Q: The target is fungal mitochondrial cytochrome c oxidase subunit 6.

Target sequence: MVVFASRNVSTYDPHSAARRAYSAQTEESYEDFNRRYTAAFESVDDLFELQRNLNNCFAYDMTPSVETVTAALHACRRVDDFATAVRVFEAVKEKTNAQQYGEYMAALKPVKEELSIPTKEELGL

Starting minibinder: MEEEIEKRAKYIKRHEKRLAKMDTEDIEYEIRIYRGLIKRFPDSNRRKYFIELLAILEAILIAAKAKKRKKQ

This is the structural model for those sequences.
């Protein structure tokens, strides 16, 4: 299992005037978050940059959109990192409940089939 | 053909560097992934890459386990 950064996000810190300013800068809209990471994954051409972007992306409290996950899967195949591609599905599973995960996997089915990326369950793991 | 061999060697070398930093548990999981990929896609044009990466992972795991046994 790919270990992404902790999902524990401080909800409030009473000494946080600087943190609120920082949070305001990092509380970009969901659309801006996904646009930024979709672009980041589209530009990845290296194994270390792939892992760095995945760790950073999945560290946010927001769950990446289907579009962002699709770009991440393409990046995995572009650098031929098949193990990481399998792990992307696990990362989505960890950030979602069962219903949401089912919706994600249904939407990701075309790219999963195009790229021939199995789930951990399809590998019998 | 010769350029593809060099590209593959460079790719494998970068994987070795990344894999050398992994915990034993993560190495064991990646081994299971590559074994599954080989079994699931026996006719893949990537099969040689999967086999090479698996061999590297197994060697790294053996070395890591030898270190643990020495510490006991």
């Amino acid at each position: 299992m790919v270990v992404f950064a902790s999902r524990n996000v401080s909800t409030y810190d009473p000494h946080s005037a600087a943190r609120r300013a920082y949070s305001a800068q990092t509380e970009e809209s969901y659309e801006d978050f996904n646009r930024r990471y979709t672009a980041a994954f589209e530009s990845v051409d290296d194994l270390f940059e792939l892992q760095r972007n995945l760790n950073n992306c999945f560290a946010y409290d927001m769950t990446p959109s289907v579009e962002t996950v699709t770009a991440a899967l393409h990046a995995c195949r572009r650098v031929d990192d098949f193990a990481t591609a399998v792990r992307v599905f696990e990362a989505v599973k960890e950030k979602t409940n069962a219903q949401q995960y089912g919706e994600y996997m249904a939407a990701l089915k075309p790219v999963k089939e195009e790229l021939s990326i199995p789930t951990k369950e399809e590998l019998g793991l | 053909m010769e350029e593809e061999i060099e590209k593959r060697a460079k790719y494998i070398k970068r994987h070795e560097k990344r894999l050398a930093k992994m915990d034993t548990e993560d190495i064991e999981y990646e081994i299971r992934i590559y074994r599954g990929l080989i079994k699931r896609f026996p006719d893949s044009n990537r099969r040689k890459y999967f086999i090479e990466l698996l061999a590297i992972l197994e060697a790294i795991l053996i070395a890591a386990k030898a270190k643990k046994r020495k510490k006991q």

Every structure here, and every gain, loss or lack of change, is computed rather than measured.

What does Lys17Ala do to the binder in the first trial?

A: Computed binding stays about level, so the start remains the running best. Lys17, in helix 1, rests against target Phe48, and alanine keeps that contact, which suggests the long, charged side chain adds little.

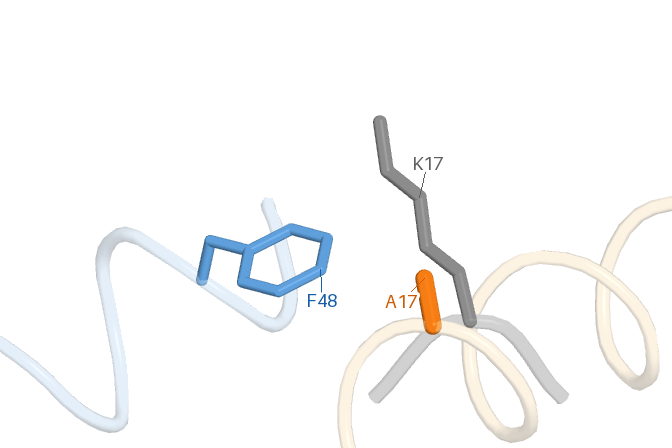
Lys17Ala is shown by target Phe48, with the old side chain gray, the new one orange and the target blue. In every panel, a dashed line is a polar contact in that particular model; the text follows the consensus of the predictions, so the two can differ.

Q: What about Tyr11Glu, in the same helix?

A: It makes little difference in silico and is not kept. Tyr11 lies against target Asp80 and hydrogen-bonds to its backbone, whereas glutamate finds no lasting partner. Binder His15 also leaves target Leu47. New contacts may compensate: binder Tyr29 hydrogen-bonds to target Glu90, and binder Ile33 meets target Val86.

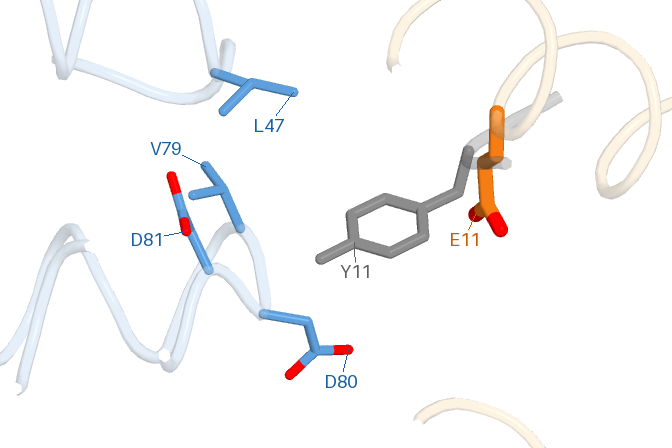
Tyr11Glu is shown with target Leu47, Val79, Asp80 and Asp81.

Q: How does Tyr29Ile/Arg46Asn fare?

A: Predicted stability is about the same, and the start stays. In helix 2, Ile29 only grazes target Arg87, where tyrosine packs. In a binder loop, Arg46 forms a salt bridge with target Asp80 but sits near the target's positive Arg77. Neutral asparagine removes both attraction and repulsion, which may cancel, and still touches target Phe82.

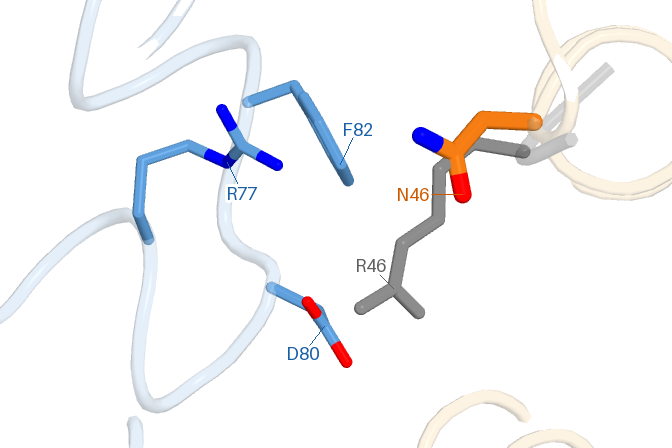
Arg46Asn is shown with target Arg77, Asp80 and Phe82.

Q: And Lys17Phe/Tyr34Lys?

A: Computed binding goes down sharply, and the pair is dropped. Beforehand, binder Lys17 touches target Phe48, and Tyr34 in helix 2 touches target Ala83. The mutant cannot be placed reliably, so there are no new contacts to interpret. A charge beside nonpolar Ala83 could be costly, but neither mutation is tested alone.

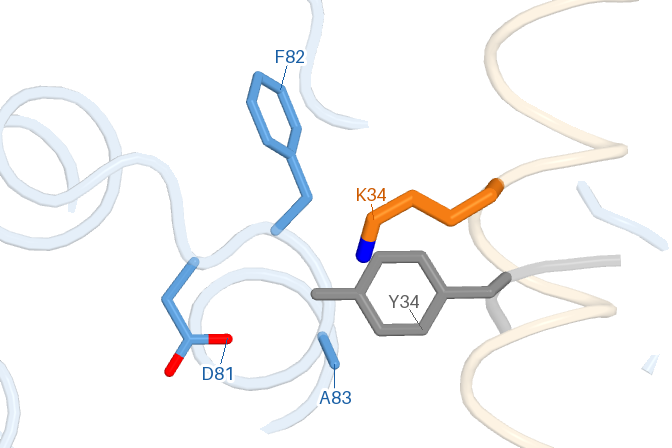
Tyr34Lys is shown with target Asp81, Phe82 and Ala83.

Q: What happens with Arg46Asp?

A: It is predicted to stabilize the complex and becomes the running best. This loop position gives up its salt bridge with target Asp80 and forms one with target Arg77, while staying against target Phe82. Binder Tyr49 also reaches that ring, and binder Tyr29 hydrogen-bonds to target Glu90. Since the asparagine variant changes little, the benefit probably comes from turning repulsion into attraction, beyond merely removing it.

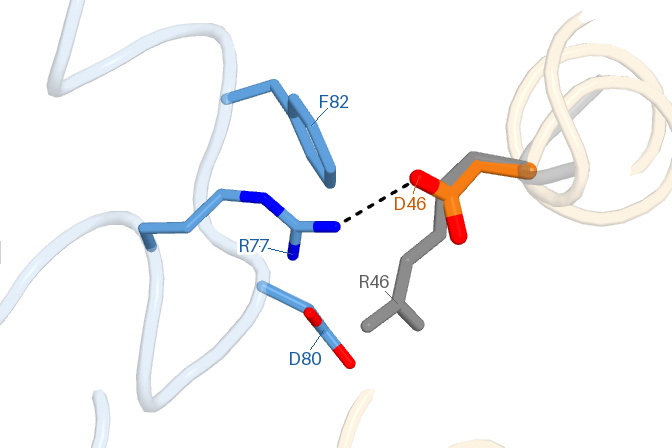
Arg46Asp is shown with target Arg77, Asp80 and Phe82.

Q: What comes of adding Arg18Phe/Leu19Tyr/Phe50Lys?

A: This outperforms the running best in silico, and all three carry forward. In helix 1, Arg18 sits near the like charge of target Arg87, whereas phenylalanine nestles against target Met1, Val3, Leu47, Phe48 and Gln51. Binder Arg14 and Lys21 also gain contact with Phe48. Binder position 19 has no lasting target contact either way, and position 50, in helix 3, touches target Phe82 with either side chain. Trading repulsion for aromatic packing is a plausible explanation, though the trial does not isolate it.

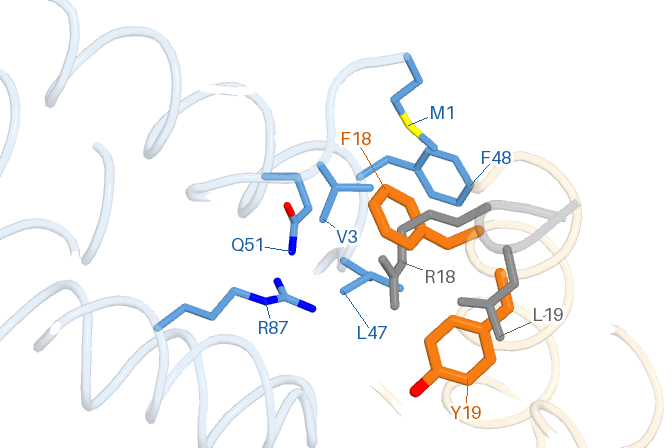
Arg18Phe/Leu19Tyr is shown with target Met1, Val3, Leu47, Phe48, Gln51 and Arg87.

Q: How about Tyr11His/Glu30Lys/Leu53Pro?

A: The set is predicted to destabilize the complex greatly and is discarded. In helix 2, Lys30 swaps a salt bridge with target Arg87 for one with target Asp81. Binder His11 keeps tyrosine's contact with target Asp80 but not Val79. Pro53 loses leucine's contact with target Phe82 and, lacking a backbone amide hydrogen, may disrupt helix 3. The salt bridge from binder Arg14 to target Asp46 also disappears. Any of the three mutations could contribute.

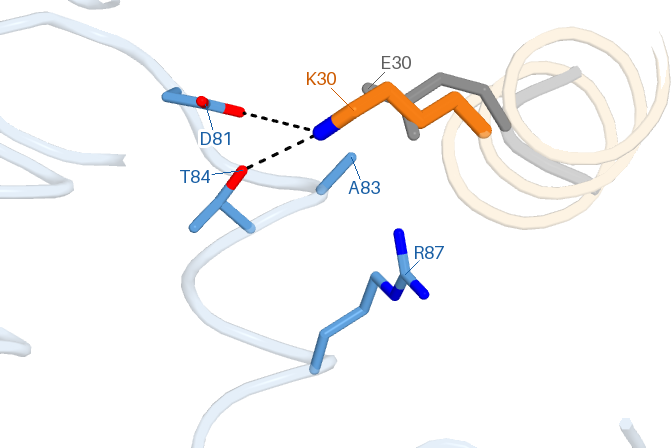
Glu30Lys is shown with target Asp81, Ala83, Thr84 and Arg87.

Q: What does Met22Leu/Glu30Asp do?

A: Computed binding goes up, making this the running best. Binder Asp30 retains glutamate's contact with target Ala83 and salt bridge with target Arg87, but no longer crowds the target's negative Asp81. Being one carbon shorter may let it keep the attraction with less repulsion. Leu22, in a binder loop, touches target Val3 as methionine does, and may share the credit.

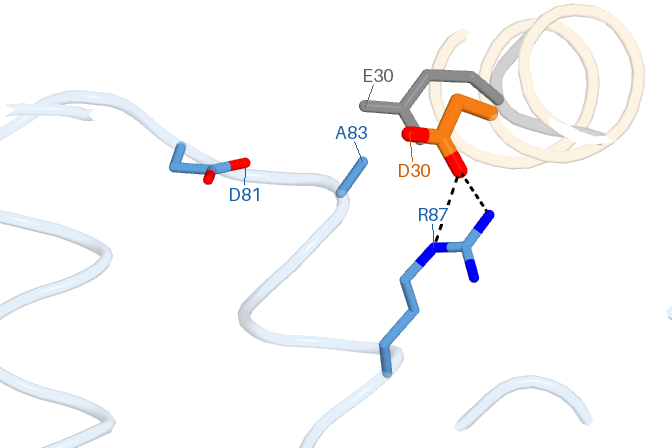
Glu30Asp is shown with target Asp81, Ala83 and Arg87.

Q: And Glu58Gln, in helix 3?

A: It underperforms in silico and is left behind. Neither side chain has a lasting contact with the target, so the contacts do not explain the loss.

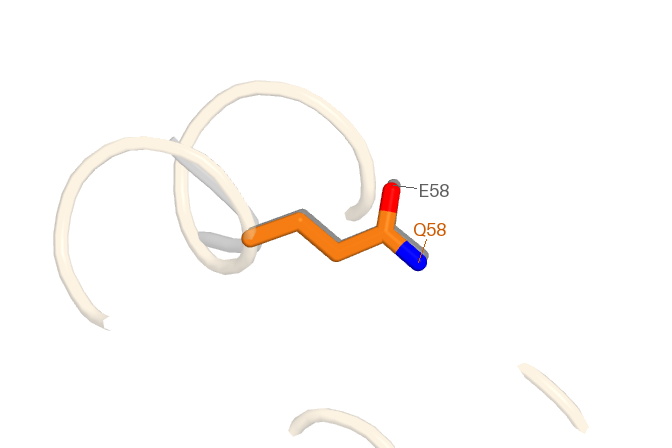
Glu58Gln is shown with no target residue near enough to draw.

Q: Where does Arg8Glu/Asp30Glu/Arg40Glu lead?

A: Computed binding goes down steeply, so none is kept. In the running best, Arg8 in helix 1 brushes target Asp80, while in helix 2 Asp30 pairs with target Arg87 and Arg40 lies on target Pro118 and Leu123. The mutant has no dependable binding arrangement. Extra negative charge may suit the target's acidic patch poorly, but that is only an inference.

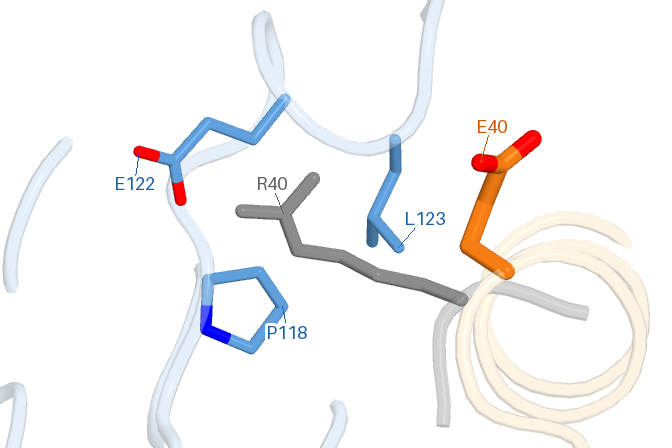
Arg40Glu is shown with target Pro118, Glu122 and Leu123.

Q: What is the effect of Arg14Lys?

A: The mutation is predicted to destabilize the complex, and arginine stays. Lysine preserves the salt bridge from helix 1 to target Asp46 but loses the packing against target Leu47 and Phe48. Binder Tyr49 also leaves target Phe82. Charge alone seems insufficient here, perhaps because arginine offers a broader packing surface.

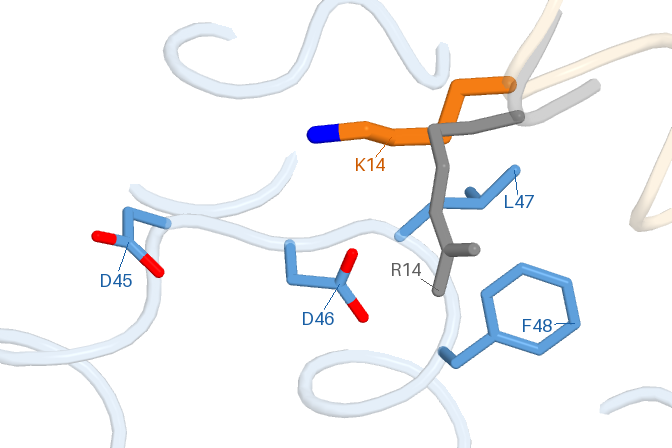
Arg14Lys is shown with target Asp45, Asp46, Leu47 and Phe48.

Q: How does His15Ile/Tyr29Glu/Asp30Glu compare?

A: It underperforms the running best in silico and is set aside. In helix 1, Ile15 loses histidine's hydrogen bond to the backbone of target Asp80 and scarcely reaches target Leu47. Binder Glu29 trades packing against target Arg87 for a salt bridge with target Lys120, and binder Glu30 again approaches the like charge of target Asp81. These costs may outweigh the new bridge, though their shares are unknown.

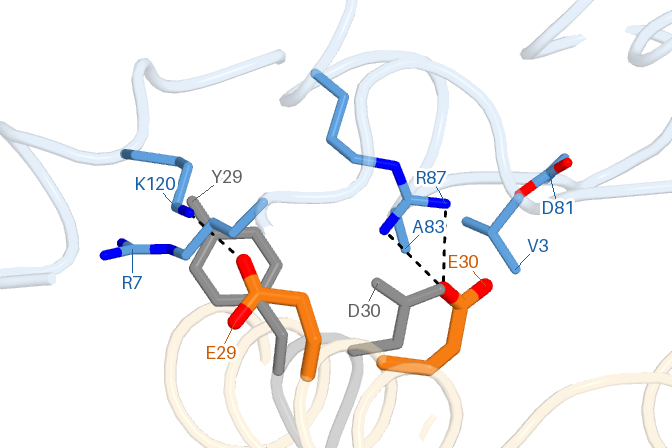
Tyr29Glu/Asp30Glu is shown with target residues including Asp81, Ala83, Arg87 and Lys120.

Q: What about Arg14Met/Arg32Glu?

A: Computed binding goes down, leaving the running best unchanged. Binder Met14 packs against target Asp46, Leu47 and Phe48 but cannot form the salt bridge, and binder Tyr11 and His15 lose hydrogen bonds. Position 32, in helix 2, touches target Leu125 either way. Together with the lysine result, this suggests position 14 needs both charge and packing, although Arg32Glu may also matter.

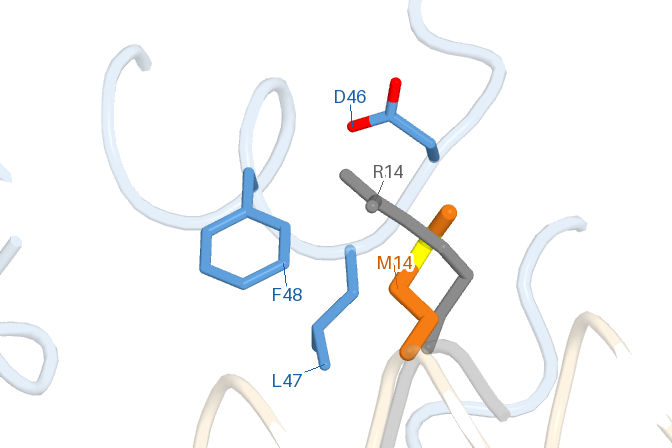
Arg14Met is shown with target Asp46, Leu47 and Phe48.

Q: And Asp26Glu, in helix 2?

A: In silico it underperforms, so aspartate stays. Asp26 touches target Val3 and hydrogen-bonds to target Ser6, while glutamate only skims target Val2 and Arg87. Binder Phe18 and Leu22 lose Val3 too, so the extra length may unsettle the fit against the target's N-terminal stretch.

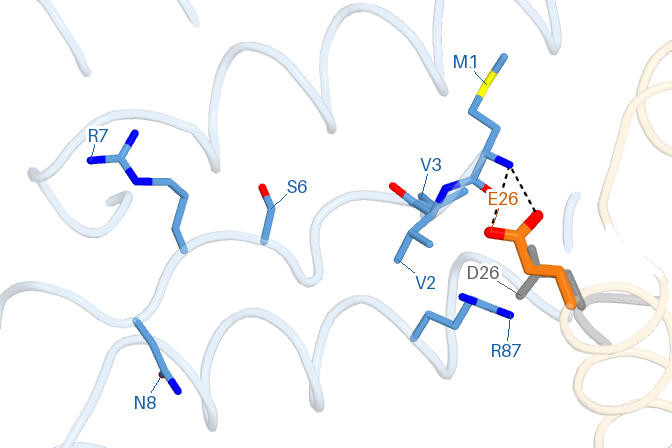
Asp26Glu is shown with target residues including Val2, Val3, Ser6 and Arg87.

Q: What happens with Lys7His/Arg40Ile?

A: The pair is predicted to stabilize the complex and joins the running best. In helix 1, Lys7 has no lasting partner, but histidine hydrogen-bonds to target Asp80 and the backbone of target Arg78. Binder Ile40 keeps arginine's contacts with target Pro118 and Leu123, a nonpolar patch that may prefer an uncharged neighbor. Binder Asp26 gains a salt bridge with target Arg87, and binder Tyr11 shifts its hydrogen bond to the backbone of target Asp45. Either mutation, or both, could be responsible.

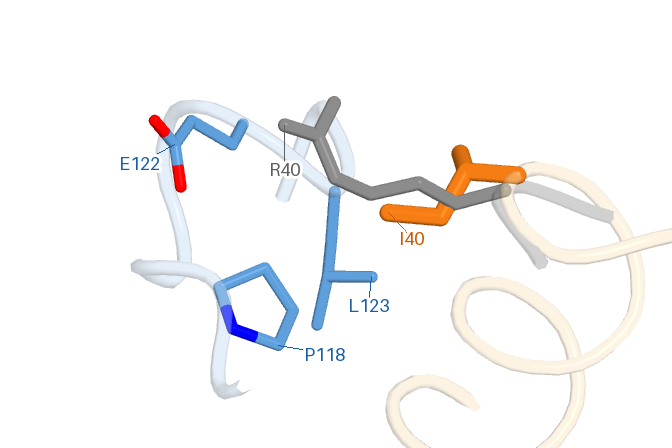
Arg40Ile is shown with target Pro118, Glu122 and Leu123.

Q: How does Tyr29Glu/Tyr49Leu fare?

A: It underperforms in silico by a wide margin and is not adopted. Binder Glu29 again leaves target Arg87 for Lys120. In helix 3, Leu49 still touches target Asp80 and Phe82 but loses tyrosine's hydrogen bond to Asp80. Binder His7 loses its hydrogen bonds too, as binder Tyr11 switches to the backbone of target Val79 and Asp80. Disturbing this polar network may explain the drop, but the mutations cannot be judged separately.

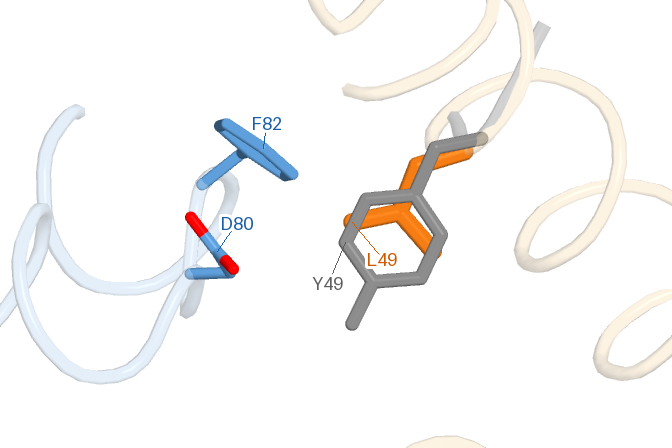
Tyr49Leu is shown with target Asp80 and Phe82, the old binder overlaid on the new pose.

Q: Which design is best overall?

A: The one carrying Lys7His/Arg18Phe/Leu19Tyr/Met22Leu/Glu30Asp/Arg40Ile/Arg46Asp/Phe50Lys. It far outperforms the start in silico, and its interface is predicted with confidence.

Final sequence: MEEEIEHRAKYIKRHEKFYAKLDTEDIEYDIRIYRGLIKIFPDSNDRKYKIELLAILEAILIAAKAKKRKKQ

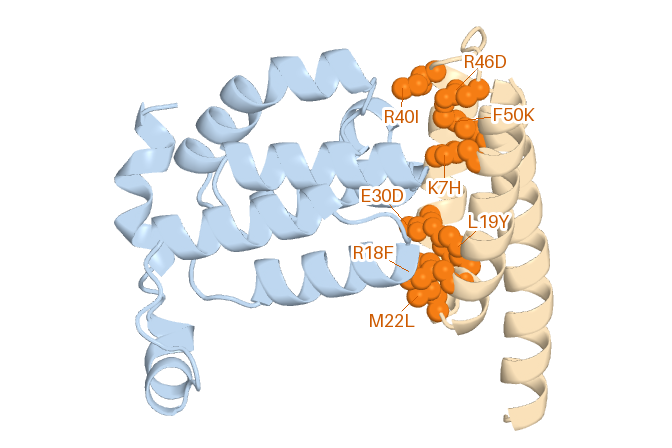
The whole final complex is shown with the target pale blue, the binder pale orange and side chains that differ from the start as orange spheres.

Q: What does this target want from a binder?

A: The predictions favor nonpolar packing bordered by well-matched charges. In helix 1, that means an aromatic Phe18 against target Leu47 and Phe48, and Arg14 both packing and pairing with target Asp46. Binder His7, Tyr11, His15 and Tyr49 supply hydrogen bonds to the target loops around Asp45 and Asp80.

In helix 2, they favor short acids at 26 and 30 facing target Arg87. Binder Ile33, Tyr34, Leu37 and Ile40 cover the surface formed by target Phe82, Ala83, Val86, Pro118 and Leu123, with Leu53 joining from helix 3. An aspartate at binder position 46, facing target Arg77, is the only gain traced to a single mutation.

The predictions disfavor lysine at binder position 14, glutamate at 26 and, for unclear reasons, glutamine at 58. Combined mutations argue more tentatively against methionine at 14, glutamate at 29 or 30, lysine at 34, proline in helix 3, replacing arginines with acids, and giving up the hydrogen bonds to target Asp80.